# Designing a minibinder against a UspA-family protein

The target is a nucleotide-binding universal stress protein of the UspA family, from Flavobacteriaceae; the sequence shown may be one domain of it.

Target sequence: MKNYKYKILVLSDLKNTADTMLKSTISLAKMIDGEIDFLCVKKPSEIVKKENQLSAMRVINEEHFTAKKEILNLIKPVSEAYSIKINHTLSYGNVKSEIGKYIKEHQPDIIVLGKRKSKGFNLLGDNITQFVLNNHAGTIMISTNKNALEPDKKLSLGILNDIKETSNLEFTKNLLENTHKPLKSFKLVKNSNEKNQVSLNDMETVEYVFEENDNAIKNISNYLSKSNINLLCIDRENEKNKNSKHVLKSDINNLINNFNVSLLLTNGHQLKLK

Starting binder, 71 residues: MKTAEELMKEGYIQGPEIDEKTNSVKLFFPKIILIIKAPDKSKTFEERQRILAKYYQEVAEQIEKEEKEKQ

In silico complex, binder last:
Amino acid sequence: MKNYKYKILVLSDLKNTADTMLKSTISLAKMIDGEIDFLCVKKPSEIVKKENQLSAMRVINEEHFTAKKEILNLIKPVSEAYSIKINHTLSYGNVKSEIGKYIKEHQPDIIVLGKRKSKGFNLLGDNITQFVLNNHAGTIMISTNKNALEPDKKLSLGILNDIKETSNLEFTKNLLENTHKPLKSFKLVKNSNEKNQVSLNDMETVEYVFEENDNAIKNISNYLSKSNINLLCIDRENEKNKNSKHVLKSDINNLINNFNVSLLLTNGHQLKLK
Amino acid sequence: MKTAEELMKEGYIQGPEIDEKTNSVKLFFPKIILIIKAPDKSKTFEERQRILAKYYQEVAEQIEKEEKEKQ
């Protein structure tokens, strides 16, 4: 049995983006030596009341079999194509409660979510993202369908602001070793005349520096697309600093809503404990 | 579409500022500062110029696109 360094939890409702999200997760897992757990939670309220207990039991069993078959049909092709084991769990109950219970019991290092489409009303995904942000202090990947990570291909990594304090971590080194060069860095500064901050040592980089204003997030998003970035790394940690930390912390939901690339919201403090 | 070199001659782009300690080059566009670390000094002059020009051109194209969208 392999002894993996990181535990990765993928949360899915089995909707359209699950295949792409699994491929992105496999890509990450191969770079960092991660074990993949796939969790699907179903609501019991989808069960129709029946005239008797036997008929209700039959409907419950049919729904379980169908859901289990859907999970296997999703997982088996990608697991075989990329030669990686994906553990799976099907749970029933309140979605947030079951996710919270799973997180507490299994203590994943990384949680992967799919980004919801901005069109149409579907509140379930939005609520789950905020729940995970509030209940998982560790690393979170928010996966998108467009320009997604692909297994066994080099990453096109972008860094939002600085990762200098975490650059020596094995997790970070694994990402940097697996990305196209030059490394792309995107910085927000309060004043265009602020002293230039040192990029990662000994690495070829291109740094795009923007003055902090109402359009800065949109401008960064445009350059992310132009640069074909497929994963943007963002430090979610609290740091001793002047004011930049408040901007990042208060803007996480804004970043999720405005960036169309997959996001990796890292916690360097938690990564140091591994 | 104008190249980054053409934009420099027209004064639209300021620079380059070279920092030998960090082996980096800064370019100042109207709304963005581009900092390029390590065109490899071992490369030929032509190779280094082509690498720098690629990134200059990417930013220039984005700025031109943004200006057209405002009009």

The site centres on a target strand running from T205 to F210, along with the loop before it, a helix bearing Y223 and K226, and nearby P182 and K184. The binder lays its strand 3 alongside the target strand and brings helix 2 against the neighbouring side chains. All structures and outcomes here are computed by a structural model, so the effects are plausible but unmeasured.

Each mutant is made from, and compared with, the best design so far, called the reference. Substitutions are always in the binder, and residues numbered above 71 belong to the target.

## Strand 3 and its surroundings

Is I33G/A38K/Q62E expected to increase the binder's affinity for the target? In the starting design, I33 forms a backbone hydrogen bond with target V209, loop residue A38 grazes E204, and Q62 in helix 2 rests against Y223.

No; no change is expected, and the reference stays. The binder shifts, however: G33 pairs with E211, I35 switches its backbone partner from E207 to V209, K38 meets V206, and E62 hydrogen-bonds to N222. Backbone bonds depend little on side-chain identity, which may let the strand slide into a comparable pairing.

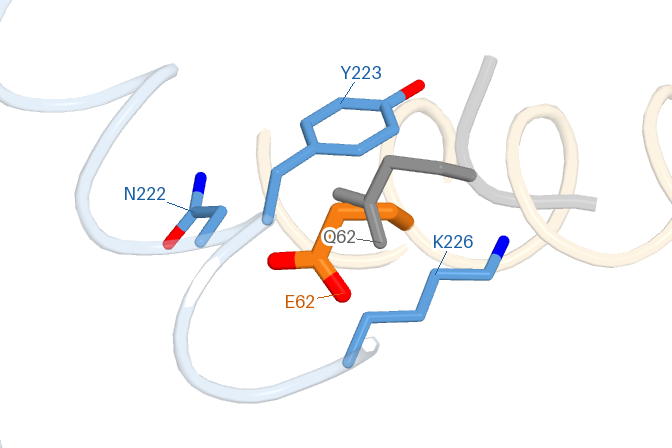
Q62E near target N222, Y223 and K226, with the old side chain in gray, the new one in orange and target residues in blue. The close-ups each come from a single predicted structure, whose polar contacts are dashed; some don't hold up in repeat predictions, and the text doesn't count them.

How does L34W/A38Y stack up against the reference? L34, in strand 3, lies against target Y208, while A38 only brushes E204.

It falls behind in predicted binding and is dropped. W34 reaches V206, Y208 and Y223, but Y38 finds no lasting partner, and binder E61 loses its salt bridge to K226. The bulky tryptophan may displace helix 2, though either substitution could be responsible.

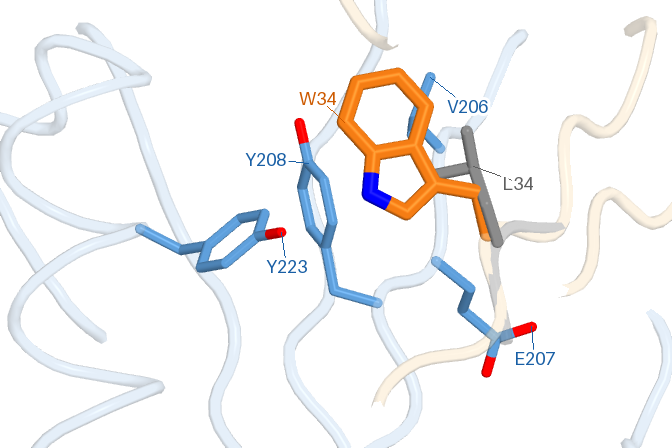
L34W with target V206, E207, Y208 and Y223.

Does K37R/L52I leave binding unchanged? K37, in strand 3, makes a backbone hydrogen bond with target T205; L52, in helix 2, has no stable contact with the target.

No, predicted binding rises sharply, and this mutant becomes the reference. R37 keeps the same backbone bond and I52 remains out of contact. The contacts do not explain the gain, and neither substitution can be credited alone.

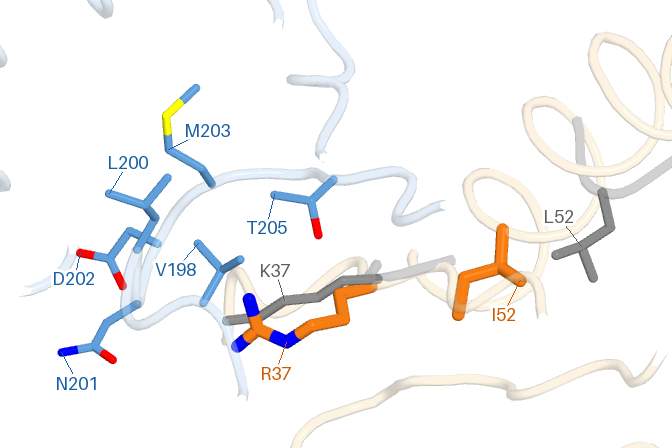
K37R/L52I with target V198, L200, N201, D202, M203 and T205.

## Helix 2 and the strand pairing

Is E66Q expected to raise affinity? In the reference, E66 of helix 2 touches target Y223 and forms a salt bridge with K226.

No; it is predicted to bind about as well, and E66 is retained. Q66 still touches Y223 but lacks the charge for the salt bridge, while binder Q62 gains a hydrogen bond to S227. That bond may compensate, or the salt bridge may contribute little.

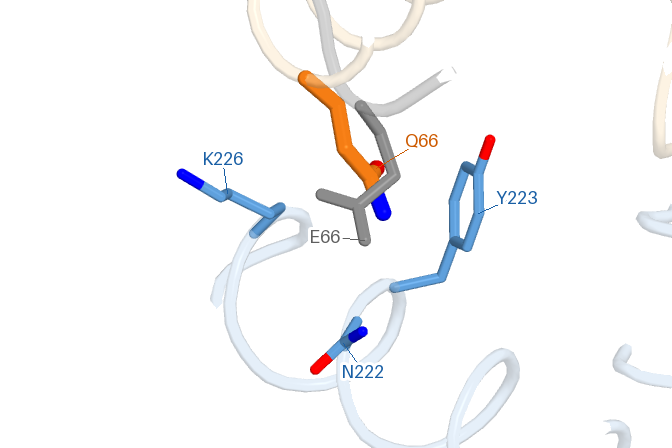
E66Q with target N222, Y223 and K226.

How does I35Y compare with the reference? I35, in strand 3, is hydrogen-bonded through its backbone to target E207 and nestles against E207 and V209.

It is predicted to fall far behind and is discarded. Y35 keeps the backbone bond and the V209 contact, but now touches Q197 instead of packing against E207, and binder Y55 loses P182. A compact, β-branched side chain probably suits this strand position better than a long aromatic one.

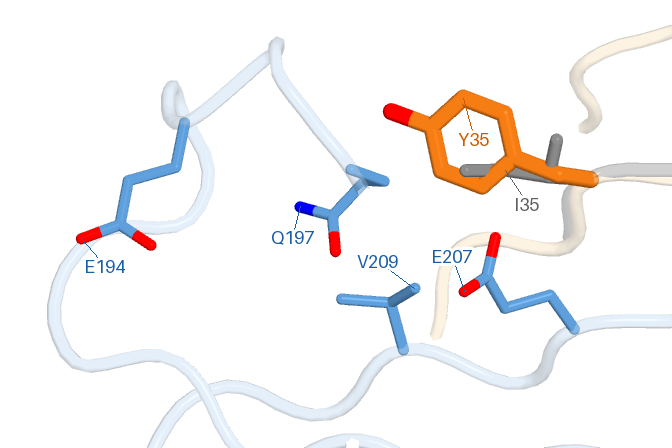
I35Y with target E194, Q197, E207 and V209.

Does Y55F/E69A leave binding as it is? Both positions are in helix 2. Y55 sits against target P182, E204 and V206 and hydrogen-bonds to E204, while E69 forms a salt bridge with K226.

No, modelled binding drops steeply, so the reference stands. F55 keeps the same neighbours but has no hydroxyl to bond with E204, and A69 loses touch with the target. The missing polar interactions are a likely cause, though their separate costs are unknown.

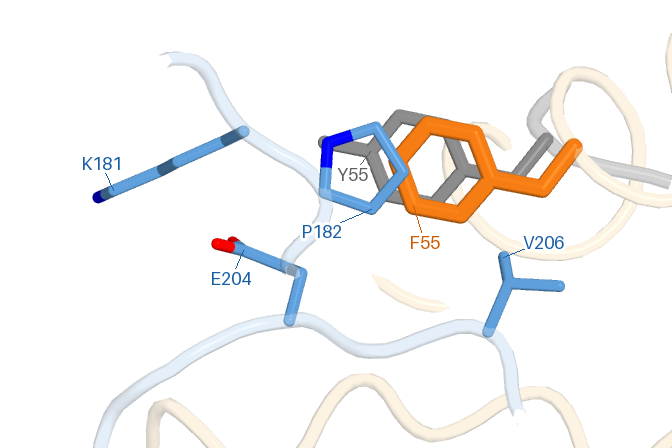
Y55F with target K181, P182, E204 and V206.

Should I36G/R37V/K70Y be expected to increase affinity? In strand 3, I36 leans on target V206 and R37 pairs with the T205 backbone. K70, in helix 2, skims N219 and N222.

No; a large decrease is expected, and the mutant is set aside. G36 gives up V206 and only grazes T205, V37 preserves the backbone bond, and Y70 has no persistent contact. Glycine removes hydrophobic surface and can loosen a strand, making it a plausible culprit, but the other substitutions may share the blame.

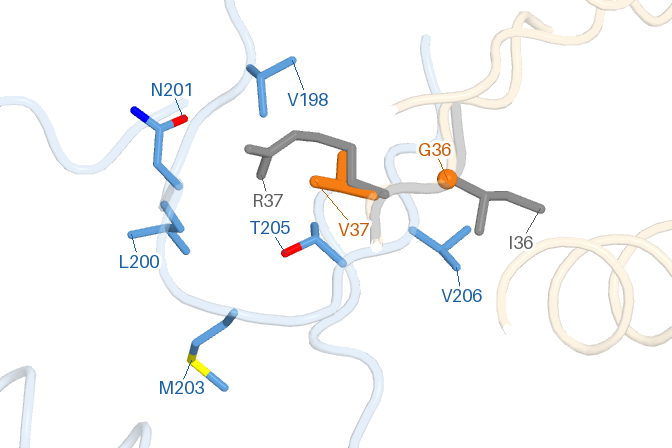
I36G/R37V with target V198, L200, N201, M203, T205 and V206.

## Strand 1

How does P16E measure up against the reference? P16 lies in strand 1 and makes no regular contact with the target.

It comes out ahead in predicted binding and is carried forward. E16 does not engage the target either, but binder E58 gains a hydrogen bond to S227. The effect appears indirect: proline lacks a backbone NH and fits strands poorly, so replacing it may help the binder's sheet settle.

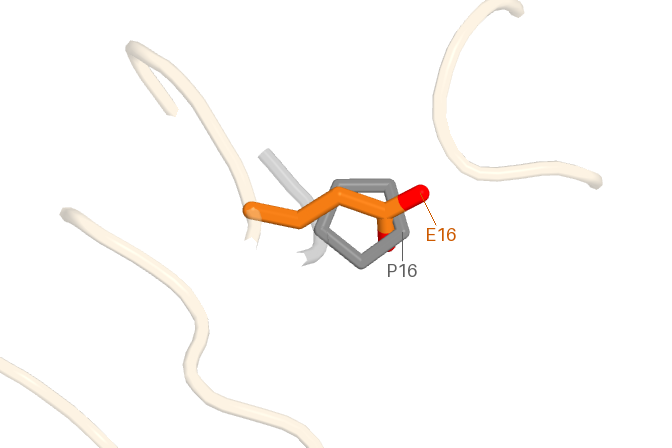
P16E, with no target residue close enough to be drawn.

Is binding unchanged by E17D? E17, the next residue in strand 1, also has no steady partner on the target.

Yes, predicted binding is essentially the same, and E17 stays. D17 remains out of contact, and shortening the side chain while keeping its charge probably alters little that the target encounters.

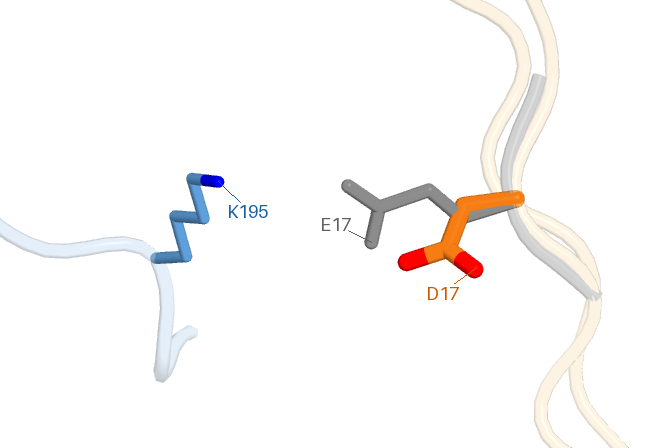
E17D with target K195.

## Strand 3, the loops and the periphery

Is A38L expected to increase affinity? A38, in the loop just after strand 3, makes only glancing contact with target E204.

Yes, an increase is expected, and this mutant is the new reference. L38 now packs against E204, probably covering the nonpolar part of the glutamate side chain, which alanine hardly reaches. Size alone seems insufficient, since tyrosine here made no stable contact, although it was tested alongside L34W.

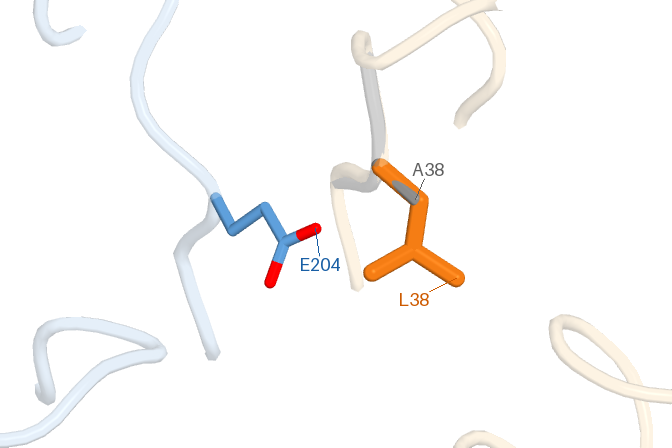
A38L with target E204.

Where does I36F stand against the reference? I36, in strand 3, rests on target V206.

It trails in predicted binding and is not kept. F36 still touches V206, but binder I35 loses its packing with E207 and V59 loses Y223. The ring finds no new partner and may push neighbouring parts of the interface apart.

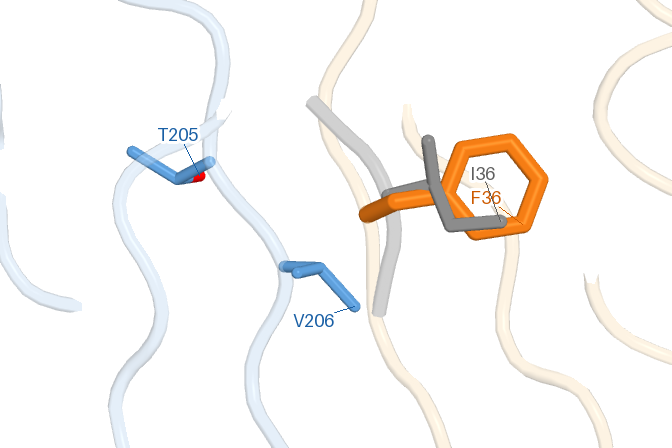
I36F with target T205 and V206.

Does K21E/R48K leave binding unchanged? Neither K21, in a loop, nor R48, in helix 2, is in sustained contact with the target.

Yes, modelled binding is about level, so the reference remains. Both new side chains stay clear of the target. Binder R37 gains a hydrogen bond to the M203 backbone while I35 loses its packing with E207, and these changes may offset each other.

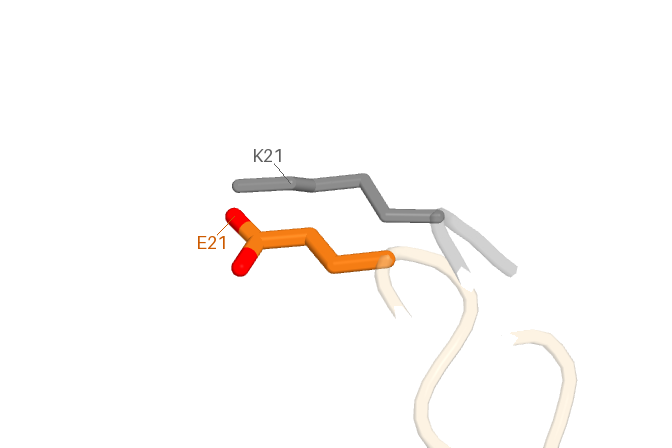
K21E, with no target residue within drawing range.

Is N23Q/R48K/Q57N expected to strengthen binding? N23 is in strand 2, R48 and Q57 are in helix 2, and none consistently touches the target.

Yes, an increase is expected, and all three substitutions are carried forward. The new residues make no steady target contacts themselves. Binder V59 gains target Y208, while E58 loses its hydrogen bond and packing there and I35 loses V209. This rearrangement does not clearly explain the gain, and no single substitution is isolated.

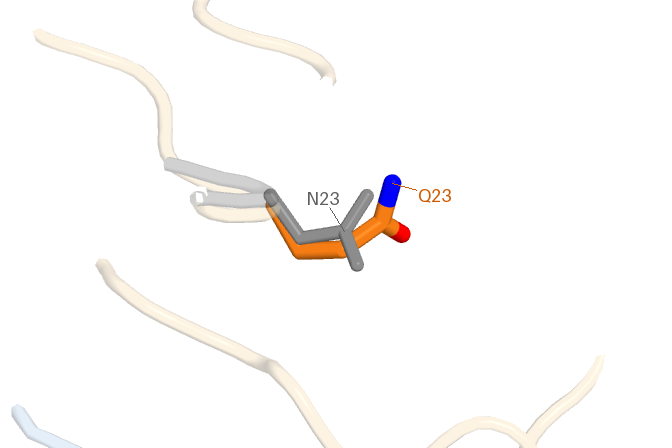
N23Q, with no target residue near enough to show.

How does L34F stack up against the reference? L34, in strand 3, sits against target Y208.

It is far behind in predicted binding and is dropped. F34 touches V206 as well as Y208, but binder V59 loses Y208 and E66 loses a hydrogen bond to N222. As in the tryptophan mutant, extra contact at position 34 comes with losses along helix 2, suggesting that an aromatic ring crowds the helix.

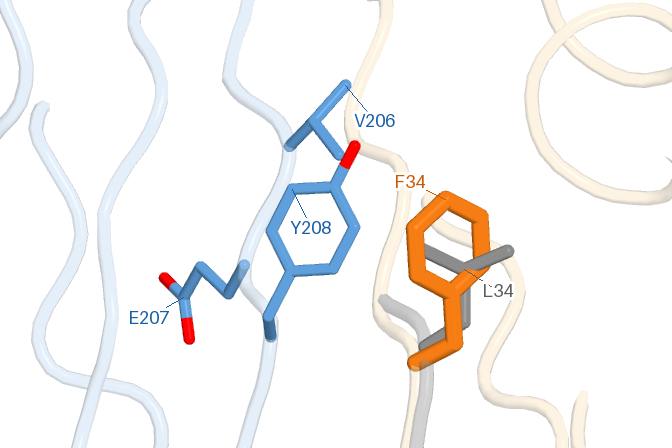
L34F with target V206, E207 and Y208.

## The whole interface

The best design overall carries P16E/N23Q/K37R/A38L/R48K/L52I/Q57N. It is predicted to bind far better than the starting design, and its interface is modelled with confidence.

Final sequence: MKTAEELMKEGYIQGEEIDEKTQSVKLFFPKIILIIRLPDKSKTFEEKQRIIAKYYNEVAEQIEKEEKEKQ

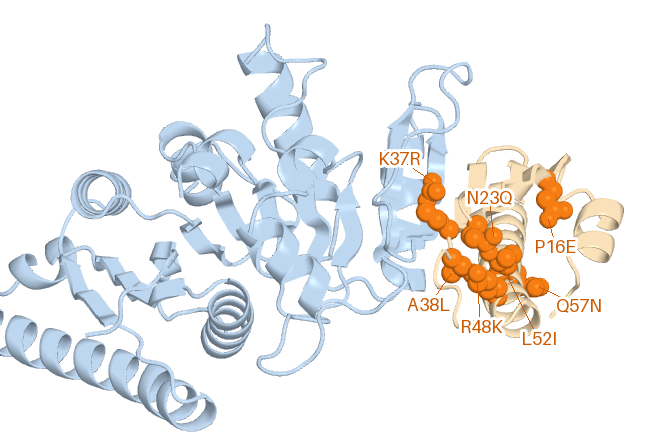
The final complex, with the target in pale blue, the binder in pale orange and side chains that differ from the start as orange spheres.

The predictions favor a binder strand whose backbone at positions 33, 35 and 37 pairs with target V209, E207 and T205. Its side chains should be aliphatic where they pack: I32 against Y208, F210 and Y223, L34 against Y208, I35 against E207, and I36 against V206. In the following loop, leucine at 38 covers target E204, supported by P39 and a salt bridge from K43.

In helix 2, the favored design keeps Y55 by target P182 and V206, a compact V59 against Y208 and Y223, polar Q62 by Y223, and acidic residues near K226, although the charge at 66 appears dispensable. Away from the target, glutamate is preferred to proline at 16, while R37/I52 and Q23/K48/N57 are supported only as groups.

The predictions argue against aromatic rings at 34, 35 and 36, against removing the Y55 hydroxyl and the E69 charge together, and, less certainly, against glycine at 36.